The binder, a nanobody, covers a mostly helical face of a colicin immunity domain-containing protein from Pseudomonas aeruginosa. Aromatic side chains lie among serines and charged residues on this face, with loops along its edges. All structures and binding outcomes here come from modeling rather than measurement.

Target sequence: MSKAMVDLAKQLVESKIGGSEFASKFFSQWRAERASGQLRGDDKNLGSCLSELFSLADSCVDGERVNQSDLTEVELRAEVKSTLARFKYI

Starting nanobody: QVQLQESGGGLVQAGGSLRLSCAASGRAFNRLIMGWFRQAPGKEREFVAAVTKLRAGTYYADSVKGRFTISRDNAKNTVFLQMNSLKPEDTAVYYCAGSSNPFLIEEPEEYDYWGKGTQVTVSS

Co-folded model of the target and the binder:
């Protein structure tokens, strides 16, 4: 697994990209790394971080929330920032 | 915690269809990756299909692609498996399961929540 998806998450936190663009690019990168076998790896810190970022990106909505677990862009940015800080990427 | 209950199993002739349902309780359901596994007599539990909450999509074992469709209704905390063109080889107990690990979607050991299973029997 590479740090490309962590780098995308940093761009979201820095407001360089929005929530929908973040999620789209995150899952595009995830699919590419899964298809190439690159998601295999020994870095537990990165793996745990990417697992949480996956869940956050998968929960982002463009409009009004339909479900309690849905994240608006503002909530997504806050949760992604918290996650990156806990895993020491920021 | 999450509790899972499957329904919709039964006996069907080859070429037929069945729709399985999995009712989930608990708040964690909405962010879980939900999956279906099956176990035939004398075999290990095998991956059938999985679906994420919203954007990452669906995953299928090669043996069921084009015949089975997984879906979920997050408002009703329910997961479905539409099984078409059923074969005798699809005969098994089908289990609904939930995981938070997106790396190992096909691995039953990485699923923390399991239903009790529902029997599907496909006769020739």
């Amino acid at each position: 697994m590479s740090k490309a998806m962590v780098d995308l998450a940093k761009q979201l936190v820095e407001s360089k990209i929005g929530g929908s663009e973040f999620a789209s690019k995150f899952f595009s990168q995830w699919r590419a790394e899964r298809a190439s076998g690159q998601l295999r790896g020994d870095d537990k810190n990165l793996g745990s971080c990417l697992s949480e970022l996956f869940s956050l990106a998968d929960s982002c909505v463009d409009g009004e929330r339909v479900n309690q677990s849905d994240l608006t862009e503002v909530e997504l940015r806050a949760e992604v920032k918290s996650t990156l800080a806990r895993f020491k990427y920021i | 915690q999450v509790q899972l209950q499957e329904s919709g199993g039964g006996l069907v002739q080859a070429g037929g269809s069945l729709r399985l349902s999995c009712a989930a309780s608990g708040r964690a359901f909405n962010r879980l990756i939900m999956g279906w596994f099956r176990q035939a007599p004398g075999k290990e539990r095998e991956f059938v299909a999985a679906v994420t909450k919203l954007r990452a999509g669906t995953y299928y074992a090669d043996s069921v692609k084009g015949r089975f469709t997984i879906s979920r209704d997050n408002a009703k905390n329910t997961v479905f498996l539409q099984m078409n063109s059923l074969k005798p080889e699809d005969t098994a107990v089908y289990y609904c399961a939930g995981s938070s690990n997106p790396f190992l979607i096909e691995e039953p050991e990485e699923y923390d929540y399991w239903g009790k299973g529902t029997q599907v029997t496909v006769s020739s």

Residues are numbered sequentially along each chain, without an antibody numbering scheme. Each variant is compared with the parent sequence, the best design up to that point.

## Variant 1: position 101

Mutating asparagine 101 to aspartate in CDR3 sends computed binding sharply down. The asparagine has no consistent contact with the target, yet the variant cannot be placed with confidence. The contacts do not explain the loss.

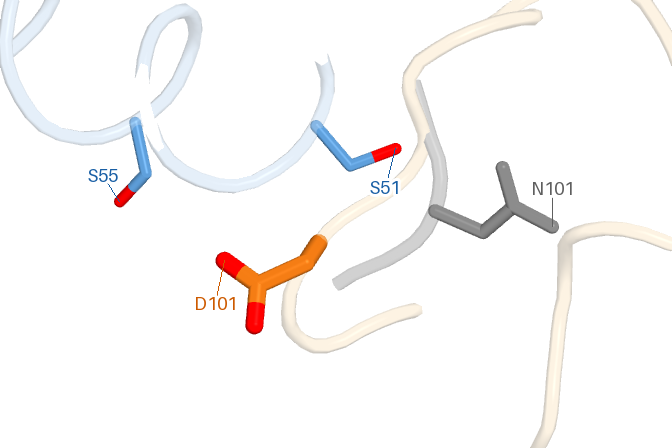
Asparagine 101 to aspartate near target Ser51 and Ser55, with the old side chain gray, the new one orange and target residues blue. Only one of the repeated predictions is pictured each time, with dashes for its possible hydrogen bonds; a bond that most other predictions lack is treated as absent in the text.

## Variant 2: positions 31, 55 and 59

With arginine 31 to lysine, arginine 55 to asparagine and tyrosine 59 to tryptophan, predicted affinity is much lower. The pose shifts, and CDR1 position 31 loses its hydrogen bond to target Ser69. In CDR2, Arg55 packs against target Ala23 and Phe27, bonds to the Cys60 backbone and pairs with Asp62, whereas the short asparagine only grazes Asp58. The tryptophan's broader contact with the target's aromatic residues does not rescue the combination.

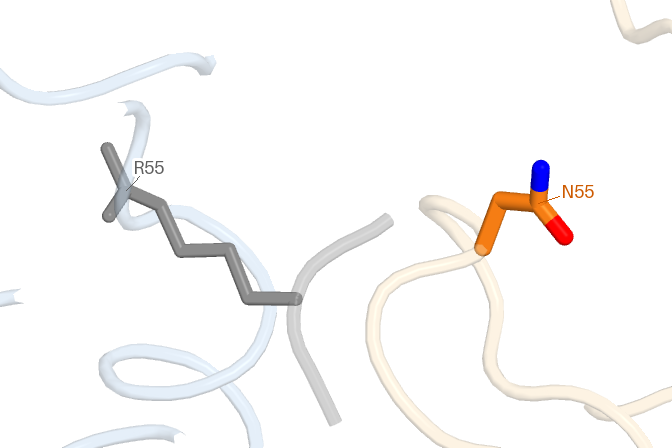
Arginine 55 to asparagine, with the old binder laid onto the new pose and no target residue close enough to draw.

## Variant 3: positions 31, 55 and 106

Arginine 31 to methionine, arginine 55 to glutamine and glutamate 106 to arginine are together expected to hurt badly. No reliable pose emerges. Both arginines lose their charge, and CDR3 position 106 turns positive where it had a salt bridge with target Arg34. Repulsion there is plausible, but no mutation can be singled out.

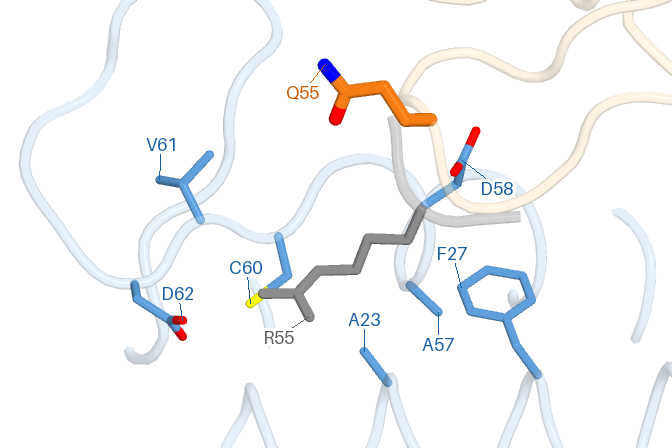
Arginine 55 to glutamine, laid onto the parent's pose near target Ala23, Phe27, Asp58, Cys60 and Asp62.

## Variant 4: position 55

Changing only arginine 55 to lysine lowers predicted affinity. Lysine packs against target Phe27 and Asp58 and keeps the backbone hydrogen bond to Asp58, but loses Ala23, Cys60 and Asp62. Positive charge alone seems insufficient: arginine's longer reach and forked tip probably matter.

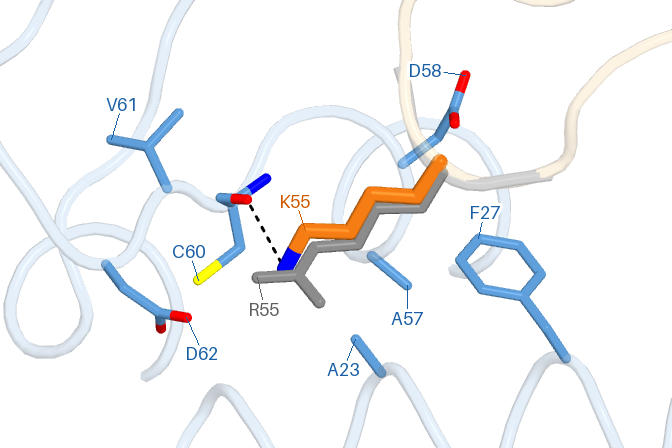
Arginine 55 to lysine among target Ala23, Phe27, Asp58, Cys60 and Asp62.

## Variant 5: positions 56, 100 and 101

Computed binding goes up with alanine 56 to glycine, serine 100 to arginine and asparagine 101 to aspartate. In CDR2, glycine gives up packing against target Phe27 and Phe54, but its backbone now bonds to target Arg31 as well as Asp58, perhaps through added flexibility. Binder Arg100 only brushes target Ser55, and Asp101 brushes Ser51 and Ser55. The aspartate fares poorly alone in variant 1, so its effect appears to depend on context. All three mutations enter the parent sequence, with the credit unassigned.

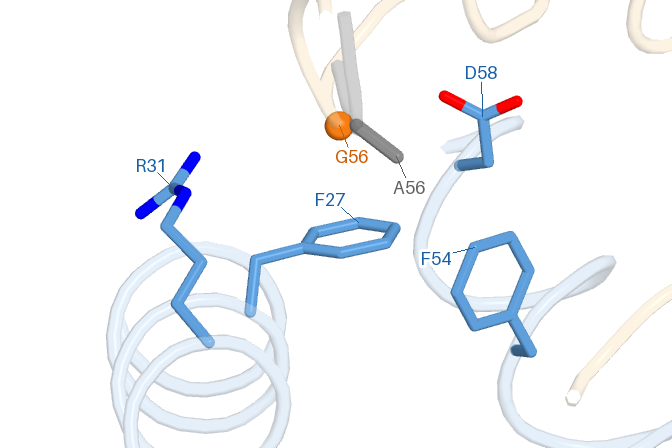
Alanine 56 to glycine near target Phe27, Arg31, Phe54 and Asp58.

## Variant 6: position 30

Asparagine 30 to arginine in CDR1 leaves predicted affinity about the same. Both side chains pack against and hydrogen-bond to target Asn67, although the backbone bond to Ser69 disappears. The extra length and charge bring no evident benefit, and the parent keeps asparagine.

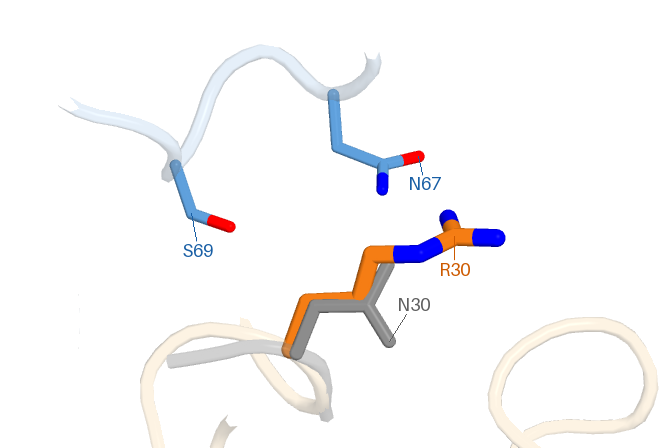
Asparagine 30 to arginine beside target Asn67 and Ser69.

## Variant 7: positions 56, 59 and 101

Combining glycine 56 to aspartate, tyrosine 59 to isoleucine and aspartate 101 to asparagine makes predicted affinity far lower. Position 56 loses its backbone bond to target Asp58, whose charge may repel the new aspartate. Tyr59 lies against target Trp30, Arg31 and Arg34 and hydrogen-bonds to that Arg31, while isoleucine reaches only Trp30. Binder Asn101 packs against target Ser51. The CDR2 losses are the likelier cause, though neither is isolated.

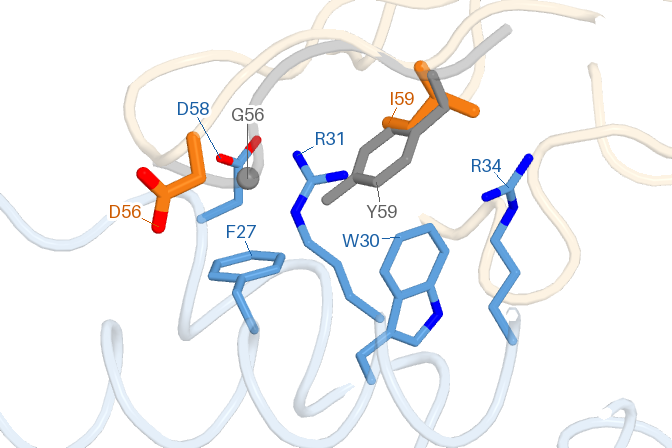
Tyrosine 59 to isoleucine and glycine 56 to aspartate near target Trp30, Arg31, Arg34 and Asp58.

## Variant 8: position 33

Isoleucine 33 to tyrosine in CDR1 is expected to hurt considerably. Tyrosine keeps the contact with target Phe54 and adds packing and a hydrogen bond with Asp58. However, binder Lys53 loses its bond to the target's Ser55 backbone, and binder Leu104 leaves target Arg40. The larger ring may disturb the neighboring loops.

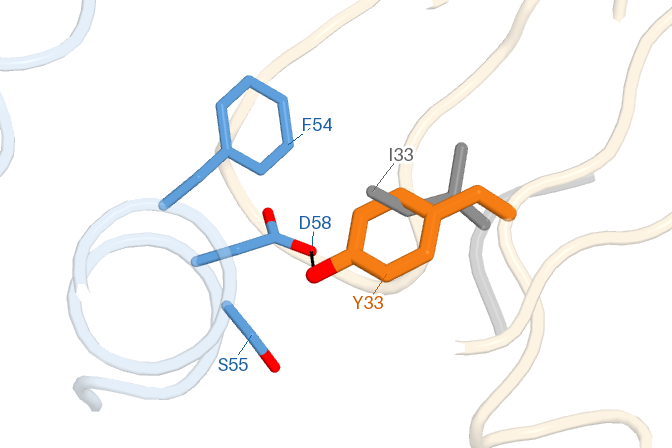
Isoleucine 33 to tyrosine beside target Phe54, Ser55 and Asp58.

## Variant 9: position 105

Predicted affinity is higher with isoleucine 105 to leucine in CDR3. Isoleucine packs against target Trp30, while leucine reaches both Trp30 and Phe54. The two are equally large, so branching farther from the backbone probably fits this aromatic patch better. Leucine joins the parent sequence.

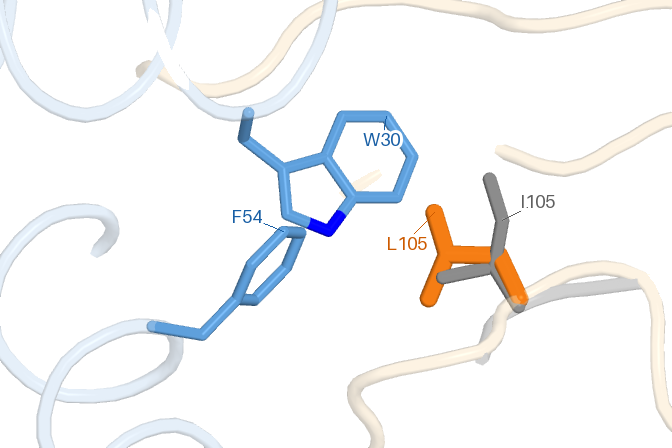
Isoleucine 105 to leucine next to target Trp30 and Phe54.

## Variant 10: positions 53, 55 and 100

Lysine 53 to asparagine, arginine 55 to methionine and arginine 100 to serine together cause a steep drop in computed binding. In CDR2, Asn53 loses lysine's hydrogen bonds to target Ser55 and Ser59. Met55 still packs against target Ala23 and Phe27, but cannot replace arginine's polar links to Ser20, Cys60 and Asp62. Position 100 loses its backbone bond to target Ser55. Removing so much positive charge near an acidic surface probably contributes.

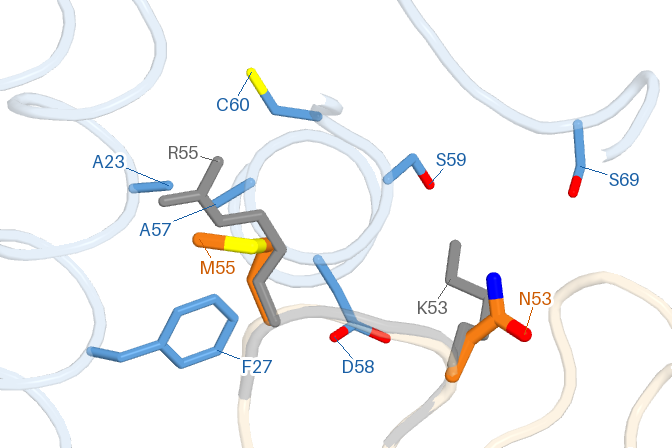
Arginine 55 to methionine and lysine 53 to asparagine near target Ala23, Phe27, Asp58, Ser59 and Cys60.

## Variant 11: position 30

Asparagine 30 to serine is expected to help. Serine keeps the packing against target Asn67 and the backbone bond to Ser69, but drops the hydrogen bond to Asn67. Binder Arg55 also loses some packing, so the contacts do not account for the gain. Ser30 is carried forward.

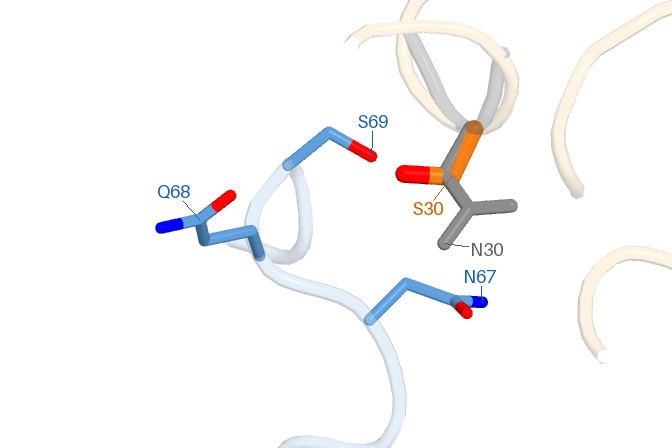
Asparagine 30 to serine beside target Asn67, Gln68 and Ser69.

## Variant 12: position 31

On mutating the binder's arginine 31 to tyrosine, computed binding goes far down. The arginine makes only glancing contact with target Ser69, yet the variant has no dependable pose. An effect on CDR1 shape or charge is possible, but the contacts offer no explanation.

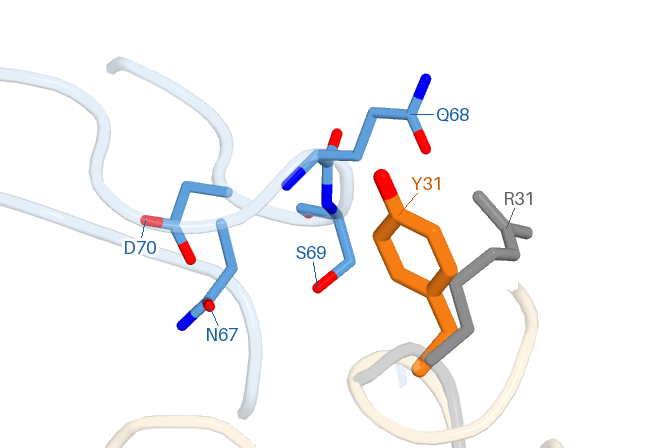
Arginine 31 to tyrosine, laid onto the parent's pose near target Asn67, Gln68, Ser69 and Asp70.

## Variant 13: positions 55, 101 and 103

Predicted affinity is much lower for arginine 55 to serine, aspartate 101 to asparagine and phenylalanine 103 to tyrosine. The complex cannot be modeled confidently. In the parent, Asp101 hydrogen-bonds to target Ser55, and CDR3's Phe103 nestles among target Met1, Met5, Trp30, Leu39, Leu50 and Phe54. Any mutation could contribute, though serine is too short to span Arg55's contacts.

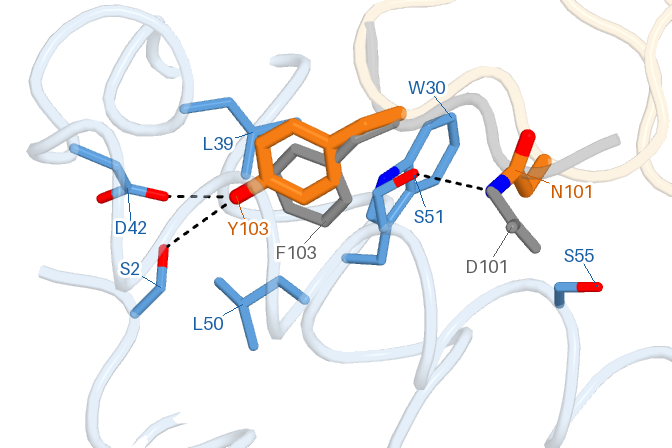
Phenylalanine 103 to tyrosine and aspartate 101 to asparagine, with target Trp30, Leu39, Leu50, Ser51 and Ser55.

## Variant 14: positions 31, 54 and 103

Arginine 31 to serine, leucine 54 to tyrosine and phenylalanine 103 to tyrosine are jointly expected to hurt. Binder Ser31 skims target Ser69 as arginine does, and Tyr54 in CDR2 adds packing against target Cys60 and Val61. Tyr103 keeps most of phenylalanine's contacts but loses target Met5. Its hydroxyl may suit this hydrophobic pocket poorly, though the mutation is never tested alone.

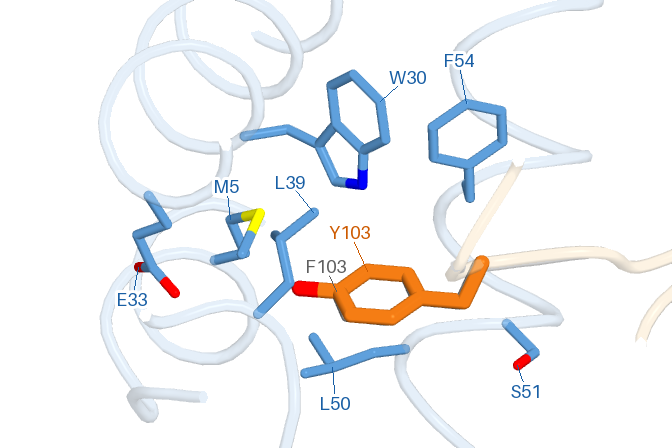
Phenylalanine 103 to tyrosine among target Met5, Trp30, Leu39, Leu50 and Phe54.

## Variant 15: position 106

Computed binding goes down with glutamate 106 to aspartate. Aspartate keeps the salt bridge to target Arg34 and adds one to Arg40, but binder Phe103 loses touch with target Met1 and Met5. The shorter side chain may tug CDR3, trading hydrophobic packing for a less valuable charge pair.

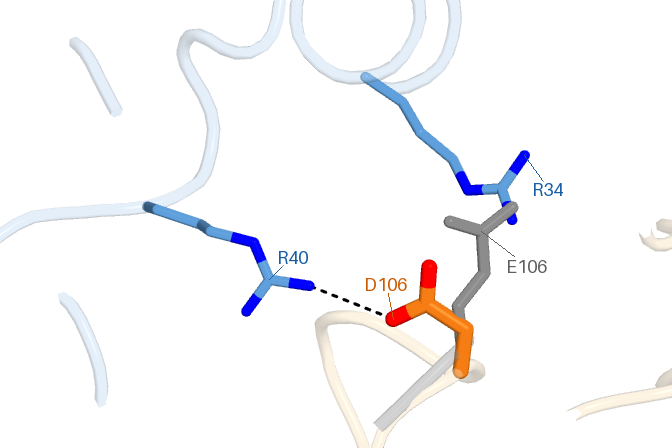
Glutamate 106 to aspartate beside target Arg34 and Arg40.

## Variant 16: positions 33, 103 and 107

Isoleucine 33 to tyrosine, phenylalanine 103 to glutamine and glutamate 107 to aspartate leave predicted affinity far lower. No pose is trustworthy. Tyr33 is already costly alone, glutamine offers a polar amide to a hydrophobic pocket, and aspartate shortens the CDR3 side chain that pairs with target Arg40. Their shares cannot be separated.

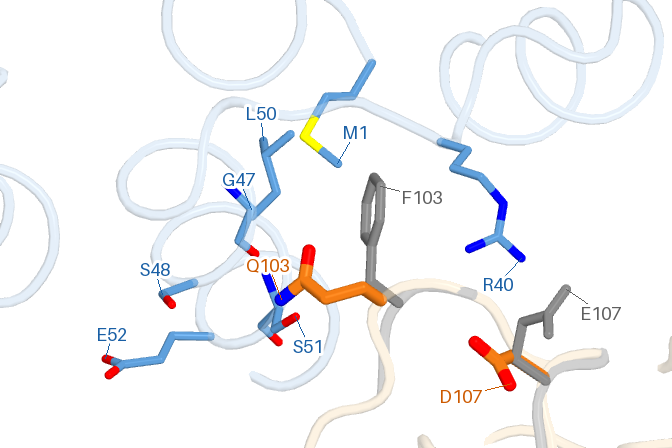
Phenylalanine 103 to glutamine and glutamate 107 to aspartate, laid onto the parent's pose near target Met1, Arg40, Leu50 and Ser51.

## What the target favors

The best design is variant 11, which carries Ser30, Gly56, Arg100, Asp101 and Leu105. Its interface is modeled confidently, and its predicted affinity is much higher than the starting nanobody's.

Final nanobody: QVQLQESGGGLVQAGGSLRLSCAASGRAFSRLIMGWFRQAPGKEREFVAAVTKLRGGTYYADSVKGRFTISRDNAKNTVFLQMNSLKPEDTAVYYCAGSRDPFLLEEPEEYDYWGKGTQVTVSS

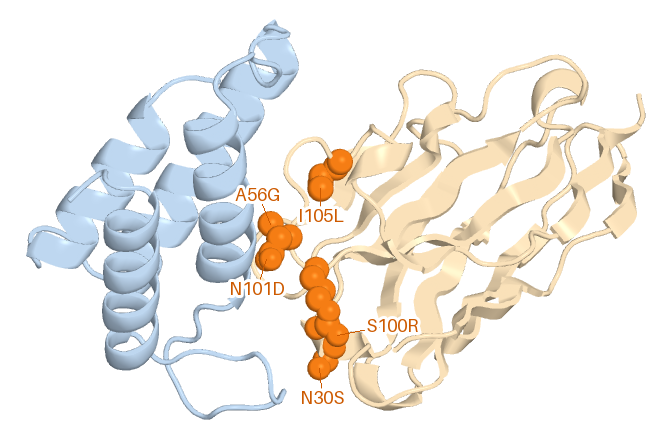
The whole final complex, with the target pale blue, the binder pale orange and side chains that differ from the start as orange spheres.

The predictions favor hydrophobic side chains around target Trp30 and Phe54: the binder's Phe103 in the pocket, Leu105 beside it and a compact Ile33. Binder Glu106 and Glu107 complement target Arg34 and Arg40, with glutamate preferred over aspartate at 106.

In CDR2, the favored arrangement has the backbone of residues 53 to 56 hydrogen-bonding to target Asp58. Binder Lys53 reaches target Ser55 and Ser59, Arg55 combines packing with hydrogen bonds, and Tyr59 lies across target Trp30, Arg31 and Arg34. Gly56, Arg100 and Asp101 are supported as a set, and CDR1 does best with a small serine at 30 and arginine at 31.

The predictions argue against replacing binder Arg55, even with lysine, against tyrosine at 31 or 33, and, less certainly, against polar groups at 103. An added hydrogen bond or salt bridge is not expected to pay when neighboring residues lose their fit.